The target was the mutator protein MutT from Hyphomicrobiales.

Target sequence: MPGIGTFPVVGVMALVVQDQRILMVRRTKAPDAGRWSFPAGKVELGEAIEAAALRELFEETRVRAAVCGITVVTDAITRSSSGAVQSHFAIFGALCQWAGGEPVAGDDATEARWISSAEMRSLDLALAFDVAGLAHAALAASLCG

Starting minibinder: MEREFLVRIRLDGTGVPPSYMIMTERQVRALFELLGEDLERAETVVYDVDGRTITLTLIPRRR

Predicted complex (target, then binder):
Amino acid sequence: MPGIGTFPVVGVMALVVQDQRILMVRRTKAPDAGRWSFPAGKVELGEAIEAAALRELFEETRVRAAVCGITVVTDAITRSSSGAVQSHFAIFGALCQWAGGEPVAGDDATEARWISSAEMRSLDLALAFDVAGLAHAALAASLCG
Amino acid sequence: MEREFLVRIRLDGTGVPPSYMIMTERQVRALFELLGEDLERAETVVYDVDGRTITLTLIPRRR
């Protein structure tokens, strides 16, 4: 149970696009265990947001990327059945272009794969925030020059 | 200069807060084409993905 004095955590996620596909990982832990989302994690003390996004990307997938911009903000908030906040991540999203490496699942994911918009329709996506909408927007952003 | 939008993305019928993304007009047009919508006719697009209803709202960024 979150205690009095618990604060939001600063998070990052990487929206990595290559060849009209977006890189997704399958989560291993609750909430959303078994569901697909983006590579993501916490910003470490002293770490710039852009660096944190690329670090988490590599740790989870072994993929390297170049950041095009920090263009996304979202919240991931979970609550107990009584309505009490259990966790709150305030998340910056980095739109990225692939720069090397083939996806291999890392410590906090069971799978890492390139996913097209068509394939995404059959995936069980994470529910803590809108994964599908952000994925579509990121894919569209990579097509404009 | 090309128009920019703050795109608000919301899962309808949930308590989940919206996401926001900054996109240029060309990027928004590409997104609308992907979703089968016409930018000239809509400031809000509603579509379904795997039983989830998503609302996109275009918020122009003006000078």
């Amino acid at each position: 149970m979150p205690g009095i004095g618990t604060f939001p955590v600063v998070g990052v996620m990487a929206l990595v696009v290559q060849d009209q596909r977006i890189l997704m990982v399958r989560r291993t832990k609750a909430p959303d265990a078994g569901r697909w989302s983006f590579p993501a994690g916490k910003v470490e003390l002293g770490e710039a947001i852009e660096a944190a996004a690329l670090r988490e990307l590599f740790e989870e997938t072994r993929v390297r990327a170049a950041v095009c911009g920090i263009t996304v903000v979202t919240d991931a908030i979970t609550r107990s059945s009584s309505g009490a906040v259990q966790s709150h991540f305030a998340i910056f999203g980095a739109l990225c272009q692939w720069a090397g490496g083939e996806p291999v699942a890392g410590d906090d994911a069971t799978e890492a794969r390139w996913i097209s918009s068509a394939e995404m329709r059959s995936l069980d996506l994470a529910l803590a925030f809108d994964v599908a909408g952000l994925a579509h927007a990121a894919l569209a952003a990579s097509l404009c020059g | 200069m090309e128009r920019e939008f703050l795109v608000r993305i919301r899962l309808d019928g949930t308590g989940v807060p919206p996401s926001y993304m900054i996109m240029t007009e060309r990027q928004v047009r590409a997104l609308f084409e992907l979703l089968g919508e016409d930018l000239e006719r809509a400031e809000t697009v509603v579509y379904d993905v795997d039983g989830r209803t998503i609302t996109l709202t275009l918020i122009p960024r003006r000078r």

All structures here were modeled, so every effect on binding is a prediction rather than a measurement.

Due to the binder substitutions P17G and Q27M, the predicted interaction was undermined. Pro17 had rested against the target's Asp75, a contact the more flexible glycine did not keep. Met27 still touched the target's Ala141 and Cys144, but lacked the amide with which Gln27 had hydrogen-bonded to the Ala141 backbone. Either loss could have mattered, and the starting design remained the parent.

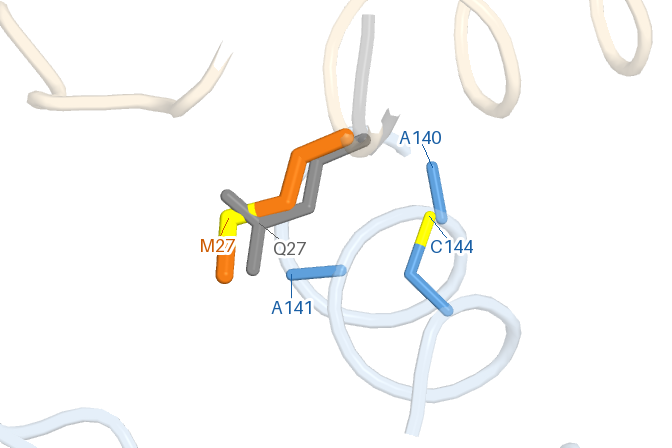
Q27M beside target Ala140, Ala141 and Cys144, with the old side chain gray, the new one orange and target residues blue. The close-ups each come from a single predicted structure, whose polar contacts are dashed; some don't hold up in repeat predictions, and the text doesn't count them.

Predicted binding strength for the L11V and L34R variant seemed level with the parent, so neither substitution was kept. Val11 lay against the target's Asp130, as leucine had. On the binder's first helix, Arg34 traded the target's His136 for Leu139, Ala140 and Leu143, and hydrogen-bonded to Ser117. Its long aliphatic stem may have stood in for leucine.

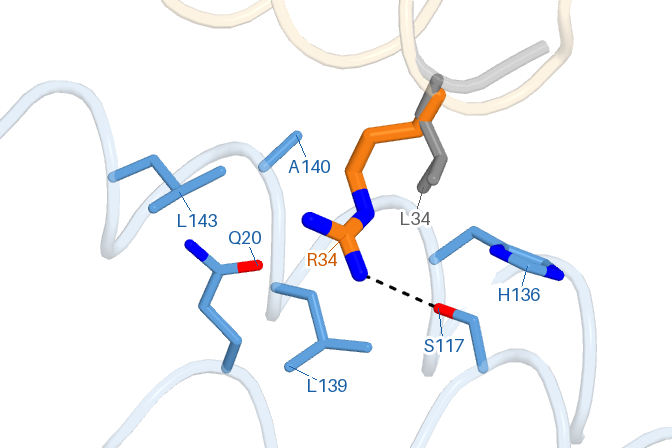
L34R with target Gln20, Ser117, His136, Leu139, Ala140 and Leu143.

The sequence containing I9L and G15D was predicted to bind more tightly, and became the parent. On the binder's first strand, Leu9 kept isoleucine's contacts with the target's Gly133 and Leu134 but left Asp130. Loop position 15 made no lasting contact as either residue. Leucine may have fitted the helix surface better, though the contacts did not explain the gain.

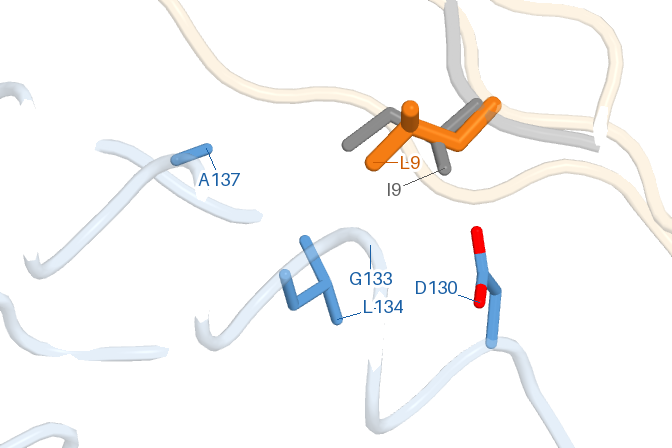
I9L with target Asp130, Gly133, Leu134 and Ala137.

Once R10E and D48H were introduced, the design became a tighter binder in the model, and both were carried forward. Neither strand position engaged the target before or after. Elsewhere, binder Asp38 gained a salt bridge to the target's Arg121 and a hydrogen bond to His136, while binder Ile54 left the target's Asp130. The benefit was presumably indirect, perhaps a shift in how the binder sat.

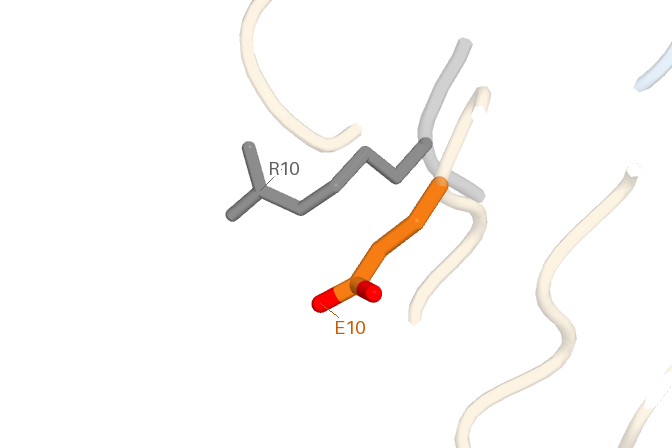
R10E, with no target residue close enough to draw.

Grafting V16D and M23L onto the parent greatly loosened its predicted grip, and the pair was dropped. Val16 had covered the target's Phe129, and Met23 had touched its Ala137. The variant could not be placed reliably, leaving no new contacts to read. A carboxylate would be a poor partner for that aromatic ring, but branched leucine might also have fitted worse than methionine.

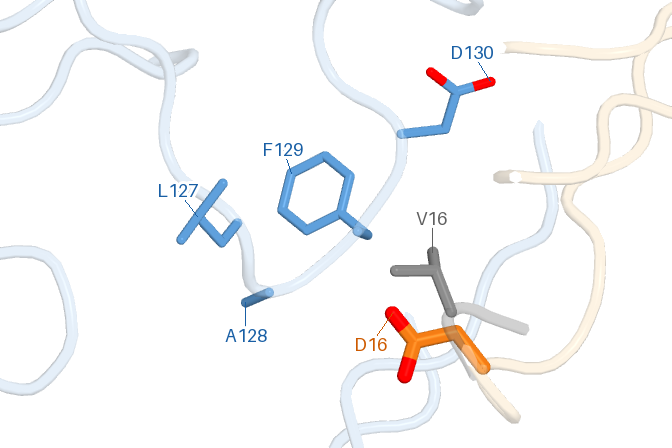
V16D with target Leu127, Ala128, Phe129 and Asp130.

With P17H and S19Y, the predicted interaction was severely undermined, and the parent stayed. Pro17 had lain against the target's Asp75 and Ile77, while Ser19 had hydrogen-bonded to its Thr74 and touched Leu134. No dependable bound structure emerged. Two rings may have been too bulky where the binder's loop and second strand ran close along the target.

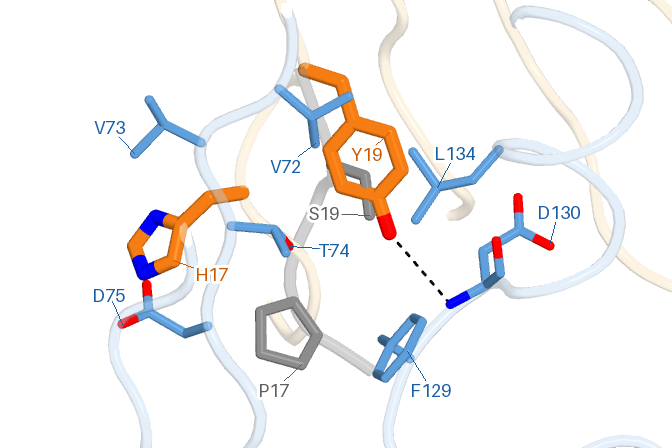
S19Y and P17H with target Val72, Val73, Thr74, Asp75, Phe129, Asp130 and Leu134.

Modeled binding for the L11Y and L31F variant seemed far weaker than for the parent, and it was discarded. Tyr11 added a hydrogen bond to the target's Asp130, but Phe31 kept only His136 and Ala137 on the target helix, losing Ala140. Binder Leu9 and Ser19 also left the target's Leu134, and Val16 left its Phe129. Despite new contacts from binder Leu34 and Asp38, the larger rings probably disturbed the overall fit.

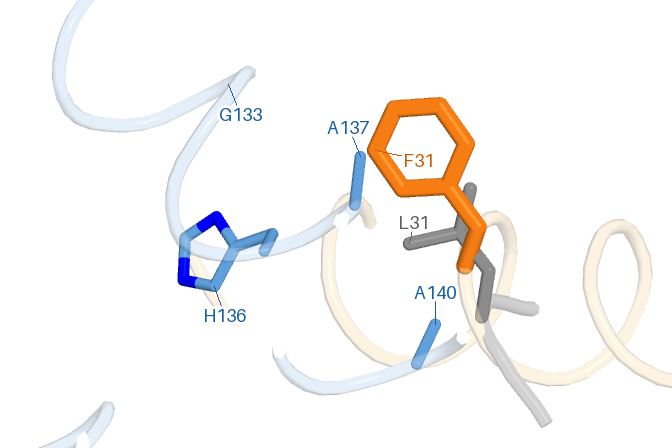
L31F with target Gly133, His136, Ala137 and Ala140.

The sequence containing S19Y and M21Y was expected to bind far more loosely, and was set aside. Met21 had nestled among the target's Thr71, Val72, Leu95 and Ala137, near the bond from Ser19 to the target's Thr74. The variant's placement was uncertain. Both designs carrying Tyr19 had now fared badly, suggesting limited room there, although neither tested it alone.

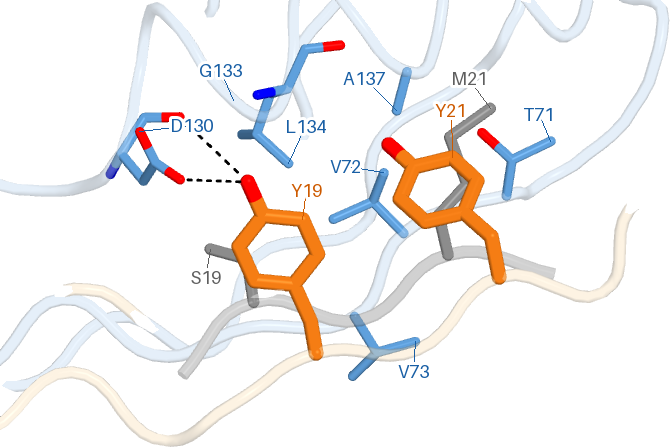
M21Y and S19Y with target Thr71, Val72, Val73, Asp130, Gly133, Leu134 and Ala137.

Once R26E and L34E were introduced, the design became a weaker predicted binder, so the parent stood. Glu26 touched the target's Cys144 as arginine had, and Glu34 kept leucine's contact with the target's His136 while adding a hydrogen bond. The contacts offered no clear cause, but the cost of shielding a carboxylate from water may have outweighed that bond.

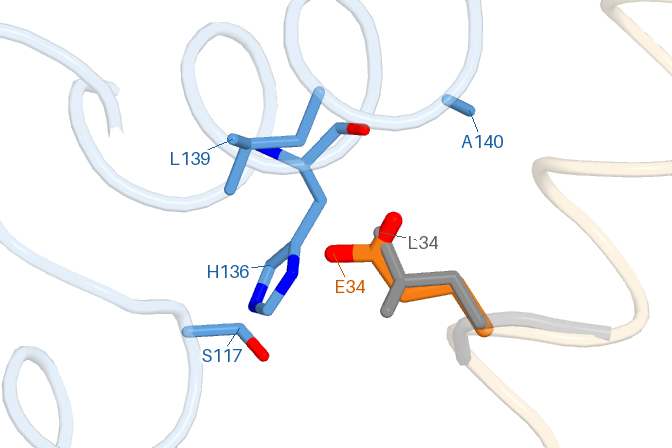
L34E with target Ser117, His136, Leu139 and Ala140.

Grafting Y20N and L34V onto the parent sharply loosened its modeled grip, and neither was retained. Asn20 preserved the main-chain hydrogen bond to the target's Val73, while the shorter Val34 only grazed the target's His136. Lost reach could have contributed, as could local strain, since valine suits helices less than leucine and asparagine suits strands less than tyrosine.

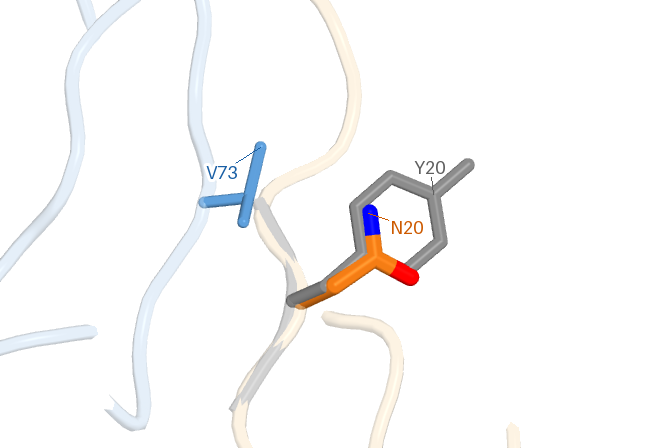
Y20N with target Val73.

Due to M21K and L31M, the computed interaction was badly undermined, and this step was also dropped. Met21 had occupied the largely nonpolar patch around the target's Val72, Leu95 and Ala137, and Leu31 had covered its His136, Ala137 and Ala140. The variant had no trustworthy binding position. Burying lysine's charge seemed the likelier problem, though L31M was not tested separately.

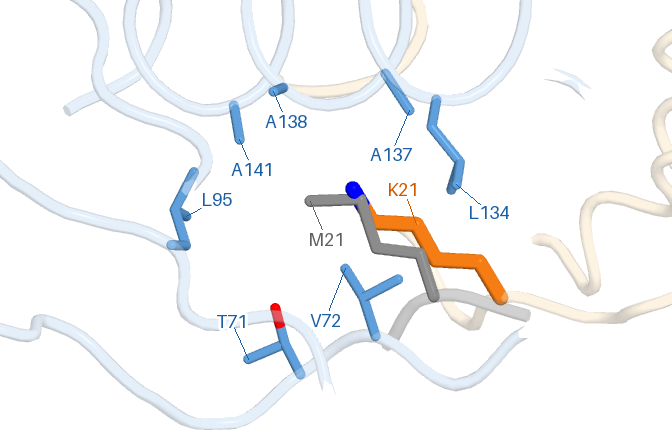
M21K, laid onto the parent's pose, with target Thr71, Val72, Leu95, Leu134, Ala137, Ala138 and Ala141.

Predicted binding strength for the L11H and R26L variant seemed lower than for the parent, which was kept. His11 still met the target's Asp130 and Leu26 still met its Cys144, while binder Leu34 even gained the target's Leu139 and Ala140. These contacts did not account for the decline, although both rings tried at position 11 had appeared in poorer designs.

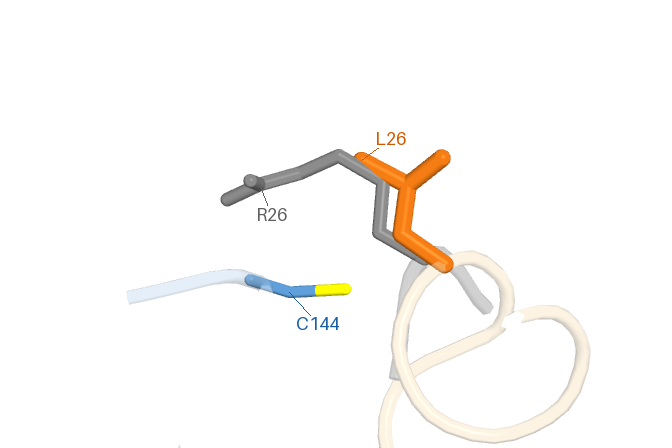
R26L with target Cys144.

The sequence containing E4Y and V45A bound more tightly in the prediction, and became the new parent. Both strand positions stayed clear of the target, so the effect was probably indirect. Binder Arg52 formed a salt bridge with the target's Asp130, and Leu34 spread onto its Leu139 and Ala140. In exchange, Leu9 left the target's Leu134, Met21 left its Leu95, and Ile22 lost a main-chain bond to its Thr71.

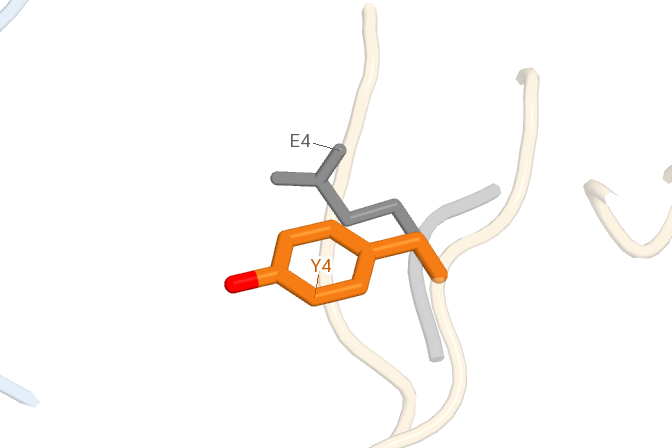
E4Y, with no target residue near enough to show.

Once A42E and L58R were introduced, the design became a weaker binder in the model, and was not kept. Neither the loop position 42 nor the strand position 58 engaged the target. Binder Leu9 and Ile22 actually recovered their contacts with the target's Leu134 and Thr71. The interface left the result unexplained, though the new charges may have unsettled the binder's own fold.

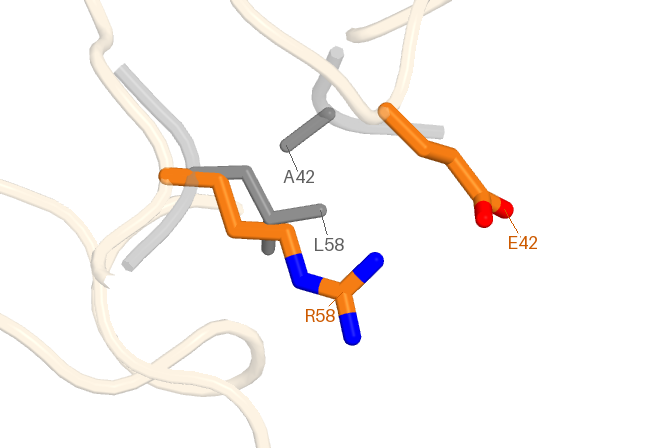
A42E and L58R, with no target residue close enough to draw.

Grafting I22K and R52E onto the parent greatly loosened its predicted grip, so both were left out. Lys22 made a main-chain bond to the target's Thr71, which isoleucine had only brushed. Glu52, however, lost arginine's salt bridge to the target's Asp130 and made no lasting contact. Repulsion between the carboxylates was a plausible cause, but lysine may have shared responsibility.

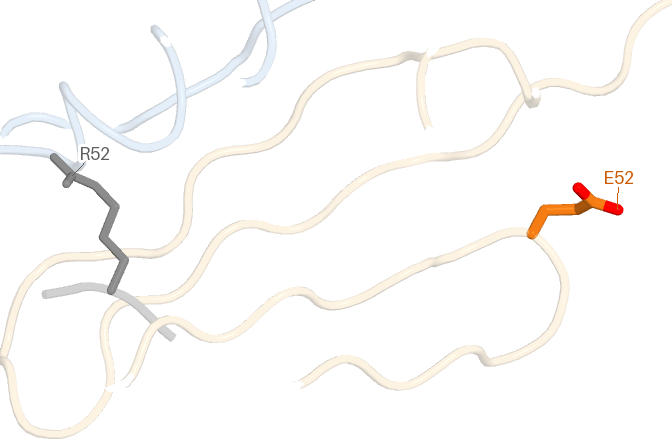
R52E, with the old binder laid onto the new pose and no target residue close enough to draw.

With F5Y and T14S, the predicted interaction was essentially undisturbed, and the parent was retained. Both were conservative changes away from the target, one in the first strand and one in the following loop. Binder Ile22 regained its main-chain bond to the target's Thr71 without evident benefit.

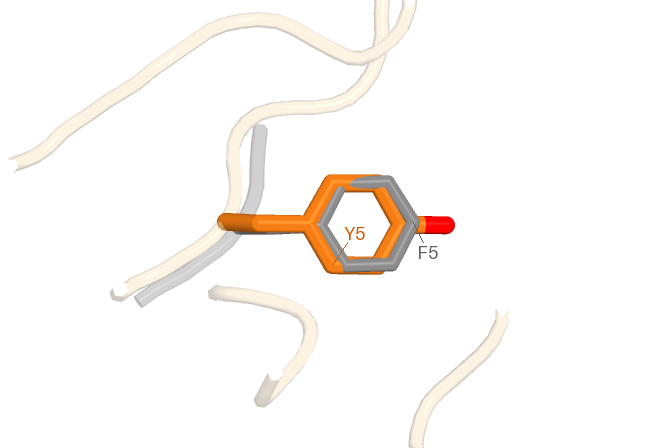
F5Y, with no target residue near enough to show.

The best design carried E4Y, I9L, R10E, G15D, V45A and D48H. It had a confidently modeled interface and was predicted to bind far better than the start.

Final sequence: MERYFLVRLELDGTDVPPSYMIMTERQVRALFELLGEDLERAETAVYHVDGRTITLTLIPRRR

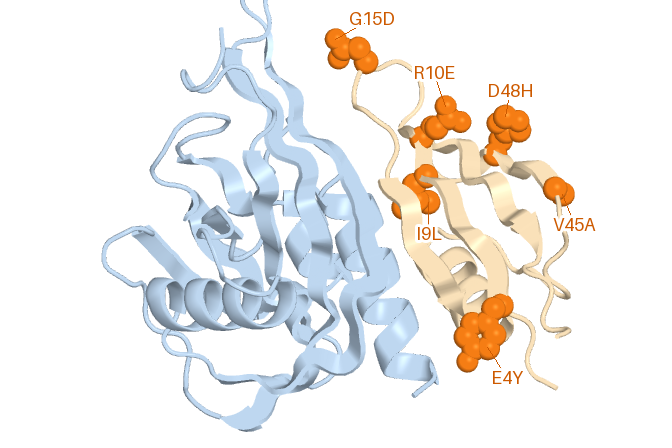
The final complex, with the target pale blue, the binder pale orange and side chains that differ from the start as orange spheres.

Since substitutions came in pairs, individual preferences remained inferences. The predictions favored a binder strand paired through Tyr20's main chain with the target's Val73, flanked by a small polar Ser19 for the target's Thr74 and a flexible nonpolar Met21 for its Val72, Leu134 and Ala137. Nearby, nonpolar Val16 and compact Pro17 suited the target's Phe129, Asp75 and Ile77.

Along the target helix, they favored aliphatic side chains at binder positions 9, 23, 30, 31, 34 and 35, with enough length at 34, plus Gln27 bonding to the target's Ala141 backbone and Arg26 against its Cys144. The target's Asp130 was best served by an aliphatic residue at 11 and a positive charge at 52. The predictions argued against rings at 11, 17, 19, 21 and 31, lysine at 21, and acids at 16, 34 and 52.